# Shaping an antibody Fv against a HigA antidote protein

The binder covers a surface made of a short loop, the helix that follows it and the edges of neighbouring helices, where charged side chains lie beside exposed isoleucines. This surface belongs to a HigA-family addiction module antidote protein from Prevotellaceae.

Target sequence: MAVHPGMMIKPELDERGISQKEFAKILGTQPSHLSEVLNGKRALTTELAVKIENAIGLPAKILLSAQTQYELESTVEDNQHETVALTIPVRDRNLLQELVRKFGWACVF

Starting Fv: VH: EVQLVESGGGLIQPGGSLRLSCVVSGFDVSTVVMSWIRQAPGKGLEWVSVIVNKVEMHYADSVKGRFTISRDSSQNTLYLQMNSLRAEDTAVYYCARLGNIGAAWGQGTLVTVSS VL: DIQMTQSPSPLSASVGDRVTITCQASQDISKDLNWYQQKPGKAPKLLIHDASNLQAGVPSRFSGSGSGTDFTFTISSLQPEDIATYYCQQDYTNRYTFGGGTKVEIK

Modelled complex:
């Protein structure tokens, strides 16, 4: 199962009652560009991730980690199936687990 | 549910100042795009101002430099500070969220600028 | 700013008539056009968003079409409760200009 940042962002927009068109205005980006990012068709940039955090509180680091994991899983699928694991420093694990739990199933621990 | 309640309108002399308030319930005023729209008596709708995010605000040319849009997330309230008022600013002022999801308008508050 | 030119204004029609209102933008606004209904003493009500999409609860006799610069709003069979002023509004930019309005009356 490949997870991308849109799977974390879309539920938050739905919960807040914010359309993608309205969100694109808030972020200062084109609606088509945002749609492609949310559907995994375009990479989430650091700049856009920071704007998303400022707007709806999803941590940019978590969003960018999801993007990186998505790209790694896509590359592994092209060459042969293999599970890819994310290594998390022990002292940050409880905090990161709470953030992932709050925002859904974005990471495997 | 969703409710937008404007207040702060009234009778004021030219050159005076007023602050309009729009108390919002049903959504967070600071996380969406919010606008002020006005309607002079017997006339059409005129967009006045928008607050898009923490750093982006826009104003109609007729009010730029005199009006300031702001919001306070702790009070869930949208504001319009109106300075140097003129007779042509006489209108009912609506606060509104103009998007397709969650579209909402207040009932309006009347501002009359007259000697 | 994008100018929105509405016609006709005013408009008189009989109950049951097909009513057509047009809105022309001064530049290409894609499908970023909304239609509002306003009855006297009331706040405007959104009927149609993104040129052609009906809001929930809006009767099916209302419709919209167009893209680019030319847009059309239609009431397929005018009812007495449709007496109101209708406005187009663009949200292509963050400066949400309105058309001048079309007052619809029963003759």
């Amino acid at each position: 199962m490949a997870v991308h940042p849109g799977m974390m962002i879309k539920p938050e927009l739905d919960e807040r009652g914010i359309s993608q068109k309205e969100f694109a205005k808030i972020l200062g980006t084109q609606p088509s560009h945002l749609s492609e990012v949310l559907n995994g068709k375009r990479a989430l940039t650091t700049e856009l991730a920071v704007k998303i955090e400022n707007a709806i509180g999803l941590p940019a680091k978590i969003l960018l980690s999801a993007q990186t994991q998505y790209e790694l899983e896509s590359t592994v699928e092209d060459n042969q199936h293999e599970t890819v694991a994310l290594t998390i420093p022990v002292r940050d694990r409880n905090l990161l687990q709470e953030l992932v739990r709050k925002f859904g199933w974005a990471c495997v621990f | 549910e969703v409710q937008l309640v404007e207040s702060g309108g009234g009778l004021i002399q030219p050159g005076g100042s007023l602050r309009l308030s729009c108390v919002v319930s049903g959504f967070d005023v600071s996380t969406v795009v919010m606008s002020w729209i006005r309607q002079a008596p017997g006339k059409g709708l005129e967009w006045v101002s928008v607050i898009v995010n923490k750093v982006e605000m826009h104003y109609a040319d007729s009010v730029k430099g005199r009006f300031t849009i702001s919001r306070d997330s702790s009070q869930n309230t949208l504001y319009l500070q109106m300075n140097s008022l003129r007779a042509e600013d006489t209108a009912v002022y609506y606060c509104a969220r103009l998007g397709n999801i969650g579209a909402a308008w207040g009932q309006g508050t009347l501002v009359t600028v007259s000697s | 700013d994008i100018q929105m030119t509405q016609s006709p204004s005013p408009l008189s029609a009989s109950v049951g008539d097909r009513v057509t209102i047009t809105c022309q933008a001064s530049q290409d606004i894609s499908k970023d056009l909304n239609w509002y209904q306003q009855k006297p003493g009331k706040a405007p009500k959104l009927l149609i968003h993104d040129a052609s999409n009906l809001q929930a609860g809006v009767p099916s006799r209302f419709s919209g079409s167009g893209s680019g610069t030319d847009f059309t709003f239609t009431i397929s069979s005018l009812q007495p409760e449709d007496i109101a002023t209708y406005y187009c509004q663009q949200d292509y930019t963050n400066r949400y200009t309105f058309g001048g309005g079309t007052k619809v009356e029963i003759k």

All structures and outcomes here are predictions from models, untested by experiment. Numbering is sequential along each chain rather than by an antibody scheme, and binder residues are marked VH or VL.

Initially, VH covers target Gly17, Ile18, Ser19, Glu22 and Ile26, while VL meets target Lys21 and Lys25. Each variant is compared with the parent sequence, meaning the best design up to that point.

## VL N94V

VL N94V is predicted to weaken binding greatly. In CDR-L3, VL Asn94 hydrogen-bonds to target Lys25, which a valine side chain cannot do. That loss may be the cause, though the variant cannot be placed reliably on the target. The edit is dropped.

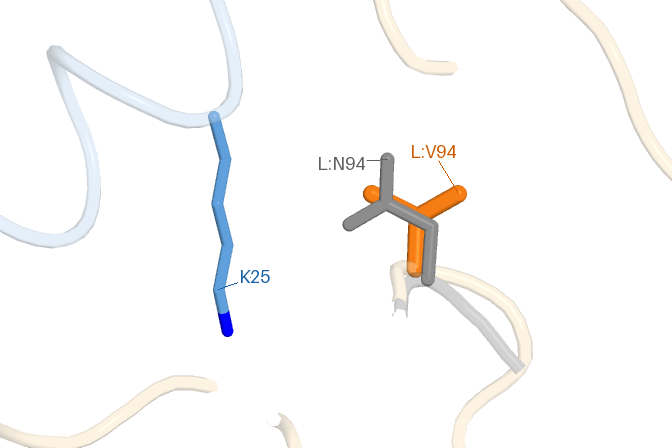
VL N94V beside target Lys25, with the old side chain gray, the new one orange and target residues blue. Only one of the repeated predictions is pictured each time, with dashes for its possible hydrogen bonds; a bond that most other predictions lack is treated as absent in the text.

## VH V33W

With VH V33W, predicted affinity is far lower. VH Val33, in CDR-H1, rests against target Glu22 and Ile26 and hydrogen-bonds to Glu22 through its backbone. No dependable complex emerges with tryptophan, whose rings are probably too bulky here, so valine stays.

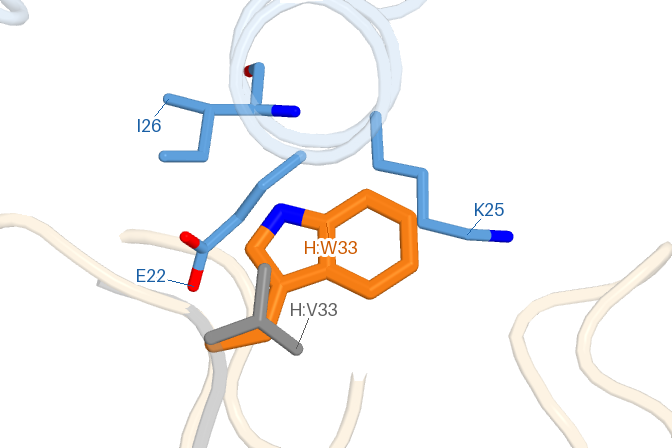
VH V33W, laid onto the earlier design's pose, with target Glu22, Lys25 and Ile26.

## VH V33R/N53R and VL T93Q

The modelled interaction gets much weaker with VH V33R/N53R and VL T93Q. Besides VH Val33, these edits replace VH Asn53, which hydrogen-bonds to the backbone of target Ile26, and VL Thr93, whose backbone bonds to target Lys25. Arginines near that lysine could be unfavourable, but the pose is uncertain and no single edit can be blamed. None is kept.

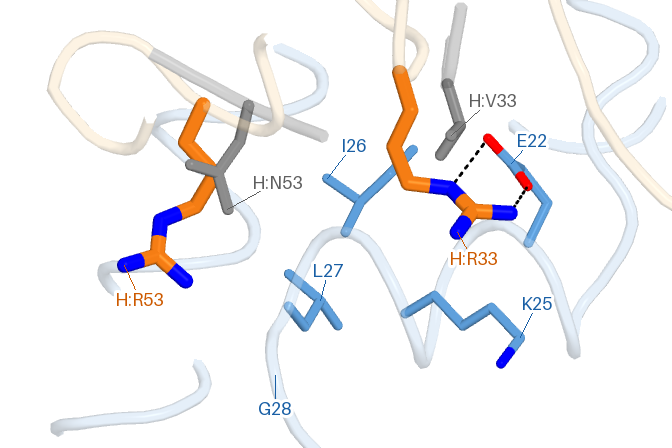
VH V33R/N53R near target Glu22, Lys25, Ile26, Leu27 and Gly28.

## VH V52N

VH V52N lowers predicted affinity sharply and is discarded. VH Val52, in CDR-H2, only brushes target Lys25 and Ile26, and the variant has no trustworthy pose, so contacts explain little. Valine may help shape the loop or provide a nonpolar surface that asparagine cannot.

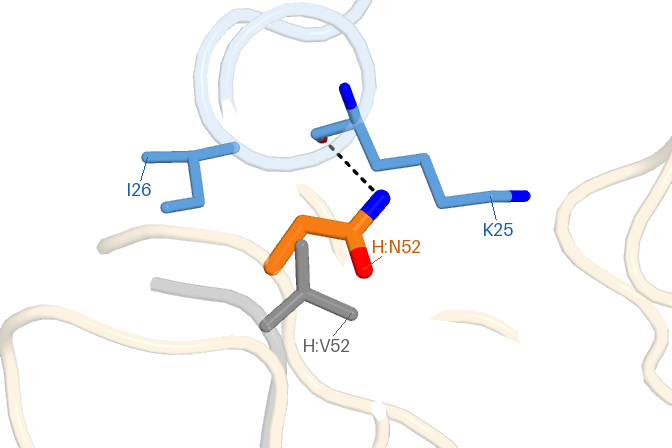
VH V52N next to target Lys25 and Ile26.

## VH V33I

VH V33I is predicted to strengthen binding and becomes the parent sequence. Isoleucine retains valine's backbone hydrogen bond and its packing against target Glu22 and Ile26, and also reaches target Lys25, from which VL Tyr96 recedes. One extra carbon seems to fill the space while preserving a compact, branched shape.

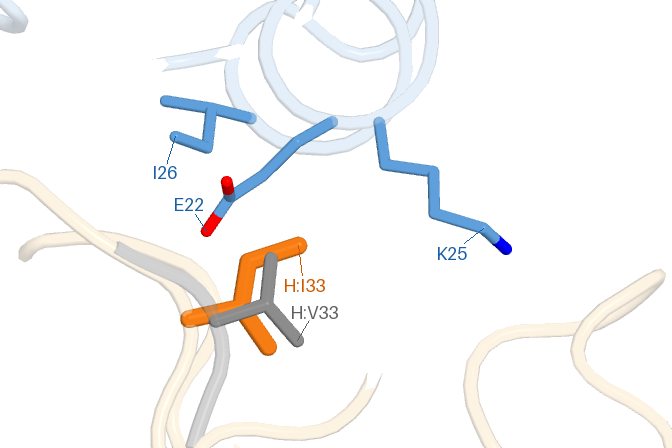
VH V33I among target Glu22, Lys25 and Ile26.

## VH G102Y

Predicted affinity is higher with VH G102Y, which is carried forward. VH Gly102, in CDR-H3, has no lasting contact with the target, whereas tyrosine lies across target Gly17, Ile18 and Ser19. It takes over from VH Val32 at Ile18 and VH Ile101 at Gly17 and Ser19. A broad ring plausibly covers this loop better than those smaller side chains do.

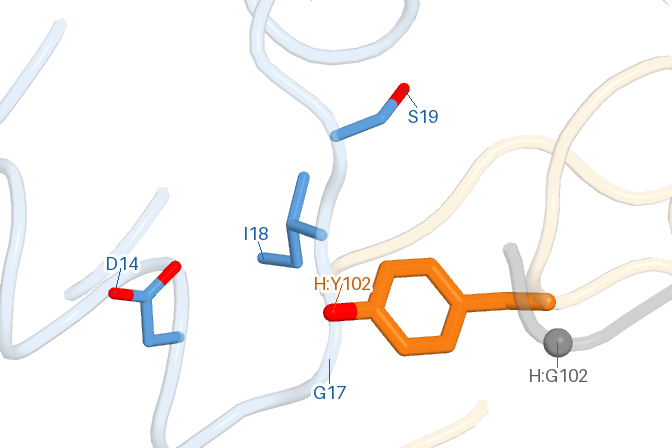
VH G102Y with target Asp14, Gly17, Ile18 and Ser19.

## VH T31V

VH T31V leaves predicted affinity about the same. VH Thr31 grazes target Arg16, Ile18, Ile26 and Ala55, while valine settles against target Ile18 and Ile56. Swapping a hydroxyl for a methyl suits these nonpolar neighbours, yet the closer contact brings no clear gain, and the parent sequence is unchanged.

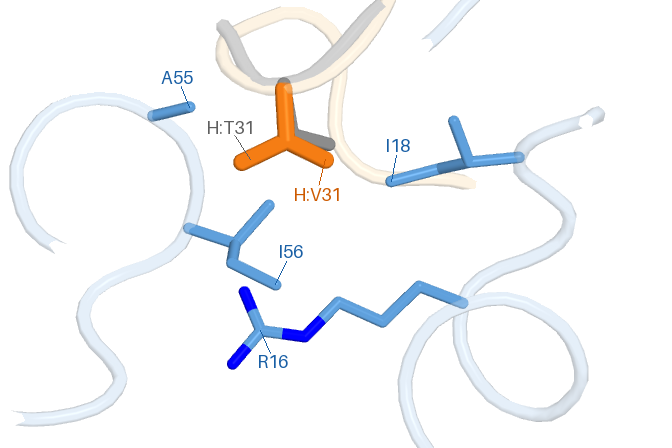
VH T31V near target Arg16, Ile18, Ala55 and Ile56.

## VH R97E

The modelled interaction becomes far weaker with VH R97E. VH Arg97, in CDR-H3, forms a salt bridge with target Glu22 and a hydrogen bond to the backbone of target Gly17. Glutamate would put acid against acid, a likely reason that no convincing complex is found. Arginine stays.

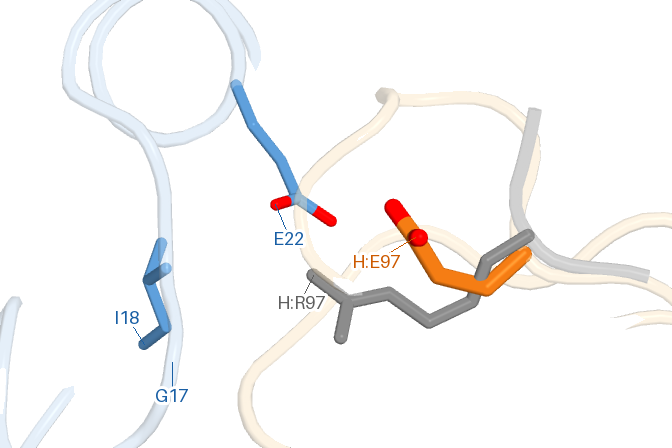
VH R97E, laid onto the earlier design's pose, with target Gly17, Ile18 and Glu22.

## VH V32W and VL D91W/N94W

Together, VH V32W and VL D91W/N94W are predicted to weaken binding severely. VH Val32 by now only skims target Gly17, Ile18, Glu22 and Ile26. VL Asp91 forms a salt bridge with target Lys21 and a backbone hydrogen bond to Lys25, which VL Asn94 also engages. Crowding and lost polar partners could both contribute, but the variant's placement is unreliable and the edits cannot be separated. All are dropped.

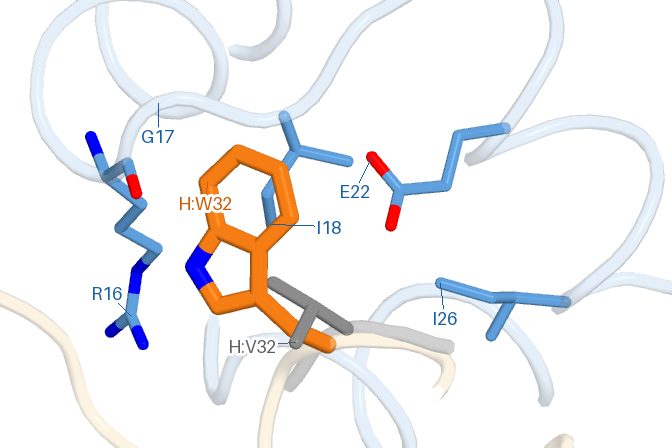
VH V32W, laid onto the earlier design's pose, with target Arg16, Gly17, Ile18, Glu22 and Ile26.

## VH K54R and VL D91N/Y92R

Predicted affinity is much lower for VH K54R with VL D91N/Y92R, and the set is not kept. VH Arg54 hydrogen-bonds to the backbone of target Asn54, which the lysine only brushed. VL Asn91 adds a hydrogen bond to target Lys25 but loses the salt bridge with Lys21, and VL Asn94 lets go of Lys25. VL Arg92, like the tyrosine, hardly meets Lys25. Making VL more positive opposite these lysines may outweigh the new bonds.

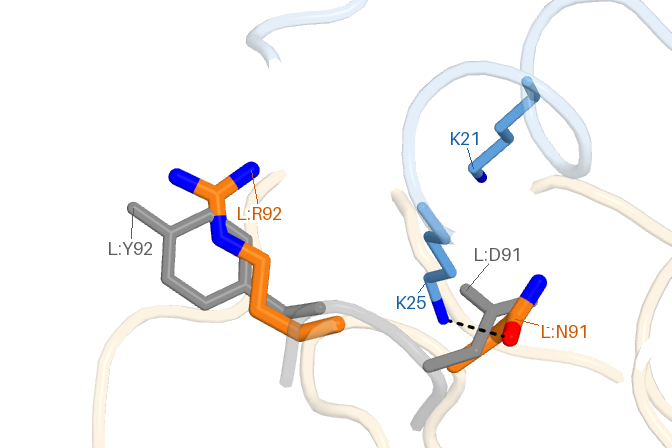
VL D91N/Y92R facing target Lys21 and Lys25.

## VH N100S

VH N100S is predicted to weaken binding, so asparagine remains. VH Asn100, in CDR-H3, leans on target Ser19; serine instead touches and hydrogen-bonds to target Glu22. The new bond apparently does not repay the lost contact with the loop.

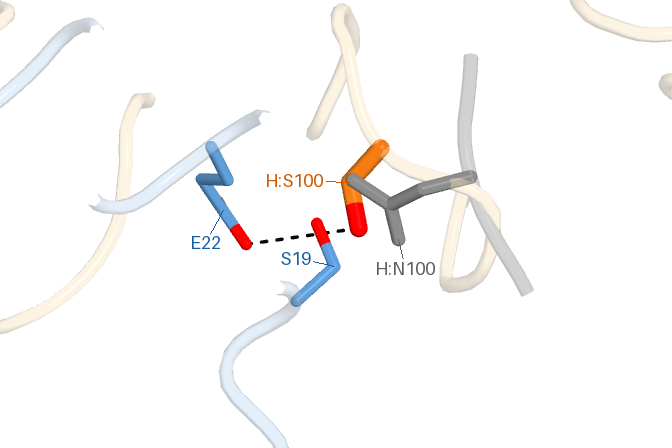
VH N100S with target Ser19 and Glu22.

## VL Y96R

VL Y96R makes the modelled interaction much weaker and is set aside. Tyrosine here has only slight contact with target Lys25, but arginine brings a like charge close to it. Lys25 gains a salt bridge with VL Asp91 while losing its hydrogen bonds to VL Thr93 and Asn94, which suggests that repulsion displaces it. A new bond from VH Asn100 to target Glu22 does not compensate.

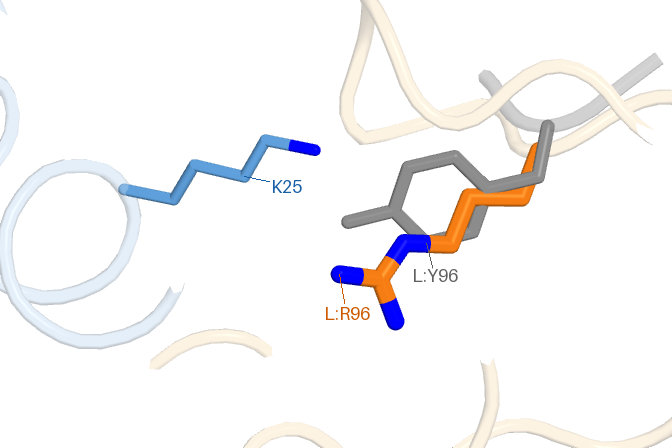
VL Y96R beside target Lys25.

## VH I33Y

With VH I33Y, predicted affinity falls a long way, and isoleucine is retained. Tyrosine still touches target Glu22 and Lys25 but loses Ile26 and the backbone hydrogen bond to Glu22. VH Val32 now meets Glu22, and VL Thr93 loses its bond to Lys25. As with tryptophan, an aromatic ring seems too large for this site.

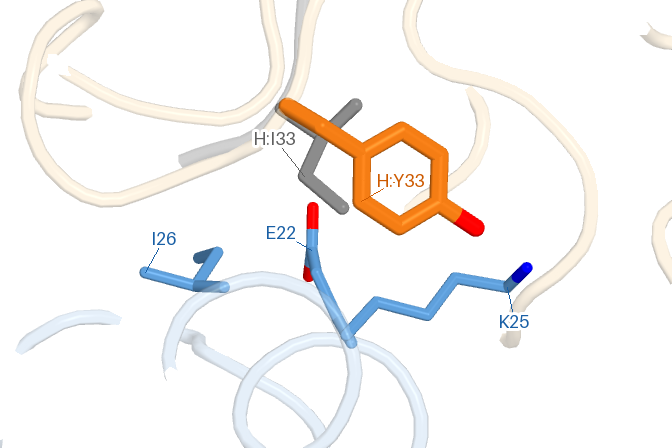
VH I33Y among target Glu22, Lys25 and Ile26.

## VH T31V/V52I and VL Y96F

The modelled interaction gets stronger with VH T31V/V52I and VL Y96F, and this variant becomes the parent sequence. VH Val31 again nestles against target Ile18 and Ile56. Like their predecessors, VH Ile52 only grazes target Lys25 and Ile26, and VL Phe96 only grazes Lys25. VH Asn100 gains a hydrogen bond to target Glu22. T31V alone made little difference, so the gain may come from the other edits or the combination; the contacts do not settle which.

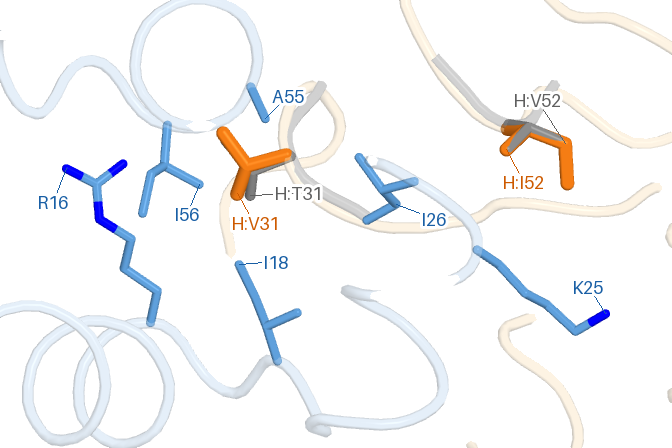
VH T31V/V52I with target Arg16, Ile18, Lys25, Ile26, Ala55 and Ile56.

## VH N53Y

VH N53Y is predicted to weaken binding markedly and is not adopted. Tyrosine gives up asparagine's hydrogen bond to the backbone of target Ile26, instead lying against Ile26 and Ala55 and bonding to the backbone of target Asn54. VH Ile52, Gly99 and Asn100 gain contacts, but VH Val31 leaves target Ile56, VH Lys54 loses a bond to target Asn54, and VL Asp32 loses its salt bridge with target Lys21. Such scattered changes suggest that the ring shifts the whole Fv.

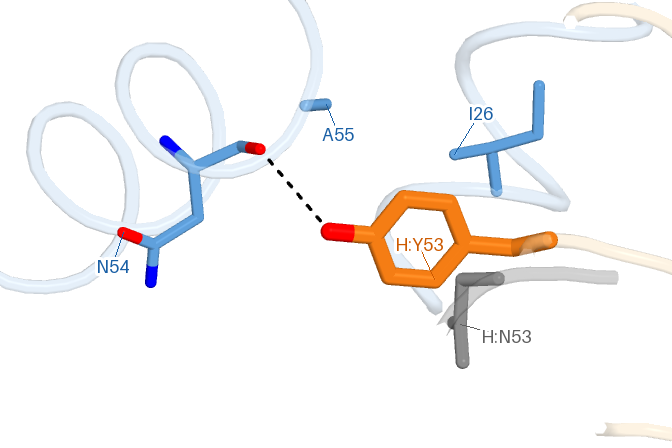
VH N53Y near target Ile26, Asn54 and Ala55.

## VH I52Q/N100S/Y102K

Predicted affinity is far lower with VH I52Q/N100S/Y102K, and the parent sequence stands. VH Gln52 touches target Ile26 and bonds to the backbone of Lys25. VH Ser100 contacts target Glu22 but leaves Ser19, and VH Lys102 reaches only Gly17. Despite gains by VH Val32 and VL Asp91 and Asn94, VH Ile33 loses target Glu22 and VH Val31 loses Ile56. Poorer coverage of the target loop is a plausible cause, though the edits' shares are unknown.

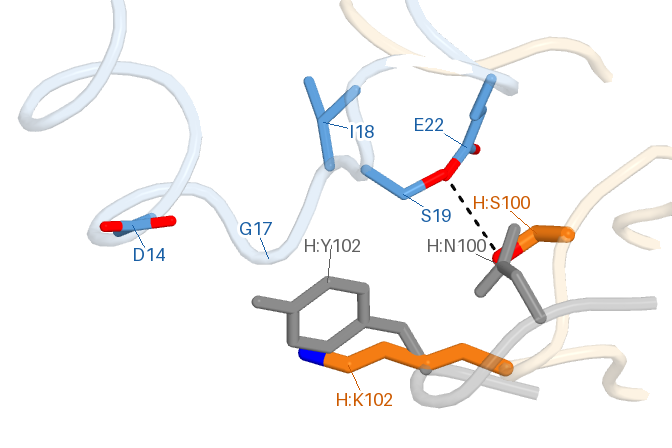
VH N100S/Y102K with target Asp14, Gly17, Ile18, Ser19 and Glu22.

## VH N100R

VH N100R greatly weakens the modelled interaction and is dropped. Arginine might seem a natural partner for target Glu22, but it forms no stable contact, giving up asparagine's hold on Ser19 and Glu22. VH Tyr102 also loses target Ile18 and Ser19, and VH Val32 replaces VH Val31 at Ile18. Since serine also loses Ser19, asparagine's intermediate size may be what fits.

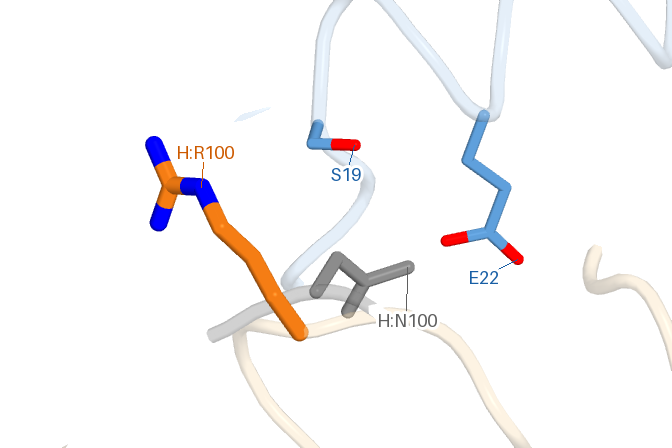
VH N100R near target Ser19 and Glu22.

## The resulting design

The best design overall carries VH T31V/V33I/V52I/G102Y and VL Y96F. Its predicted affinity is far higher than that of the starting Fv, and its interface is modelled with confidence.

Final Fv: VH: EVQLVESGGGLIQPGGSLRLSCVVSGFDVSVVIMSWIRQAPGKGLEWVSVIINKVEMHYADSVKGRFTISRDSSQNTLYLQMNSLRAEDTAVYYCARLGNIYAAWGQGTLVTVSS VL: DIQMTQSPSPLSASVGDRVTITCQASQDISKDLNWYQQKPGKAPKLLIHDASNLQAGVPSRFSGSGSGTDFTFTISSLQPEDIATYYCQQDYTNRFTFGGGTKVEIK

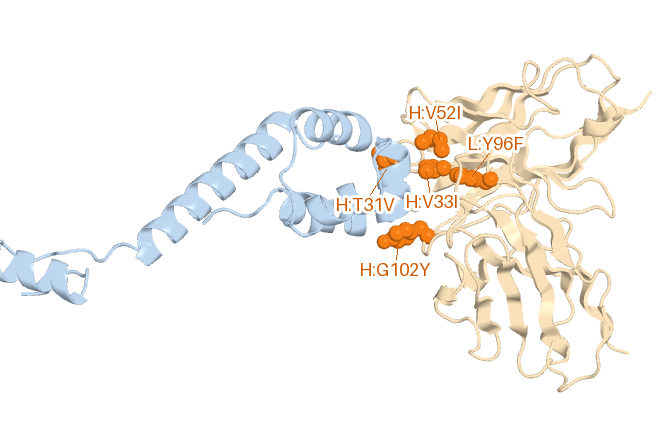
The whole final complex, with the target pale blue, the binder pale orange and side chains that differ from the start as orange spheres.

## What this target wants from a binder

The predictions favor acidic and neutral polar partners for the target's lysines: VL Asp32, Asp50 and Asp91 for Lys21, and VL Asn94 and the backbones of VL Asp91 and Thr93 for Lys25. Target Glu22 is best met by a positive charge at VH Arg97, supported by VH Asn100, while VH Asn53 and Lys54 hold the target backbone at Ile26 and Asn54.

For packing, they favor a branched aliphatic side chain at VH 33, with isoleucine preferred, and a broad tyrosine ring at VH 102 over target Gly17 to Ser19. Nonpolar residues at VH 31, VH 52 and VL 96 help as a group.

They argue against aromatic bulk at VH 33 or 53, polar residues at VH 52, an acid at VH 97, serine or arginine at VH 100, valine at VL 94 and added positive charge near target Lys25. A new hydrogen bond tends not to pay in these models when it costs the contacts already holding the complex together.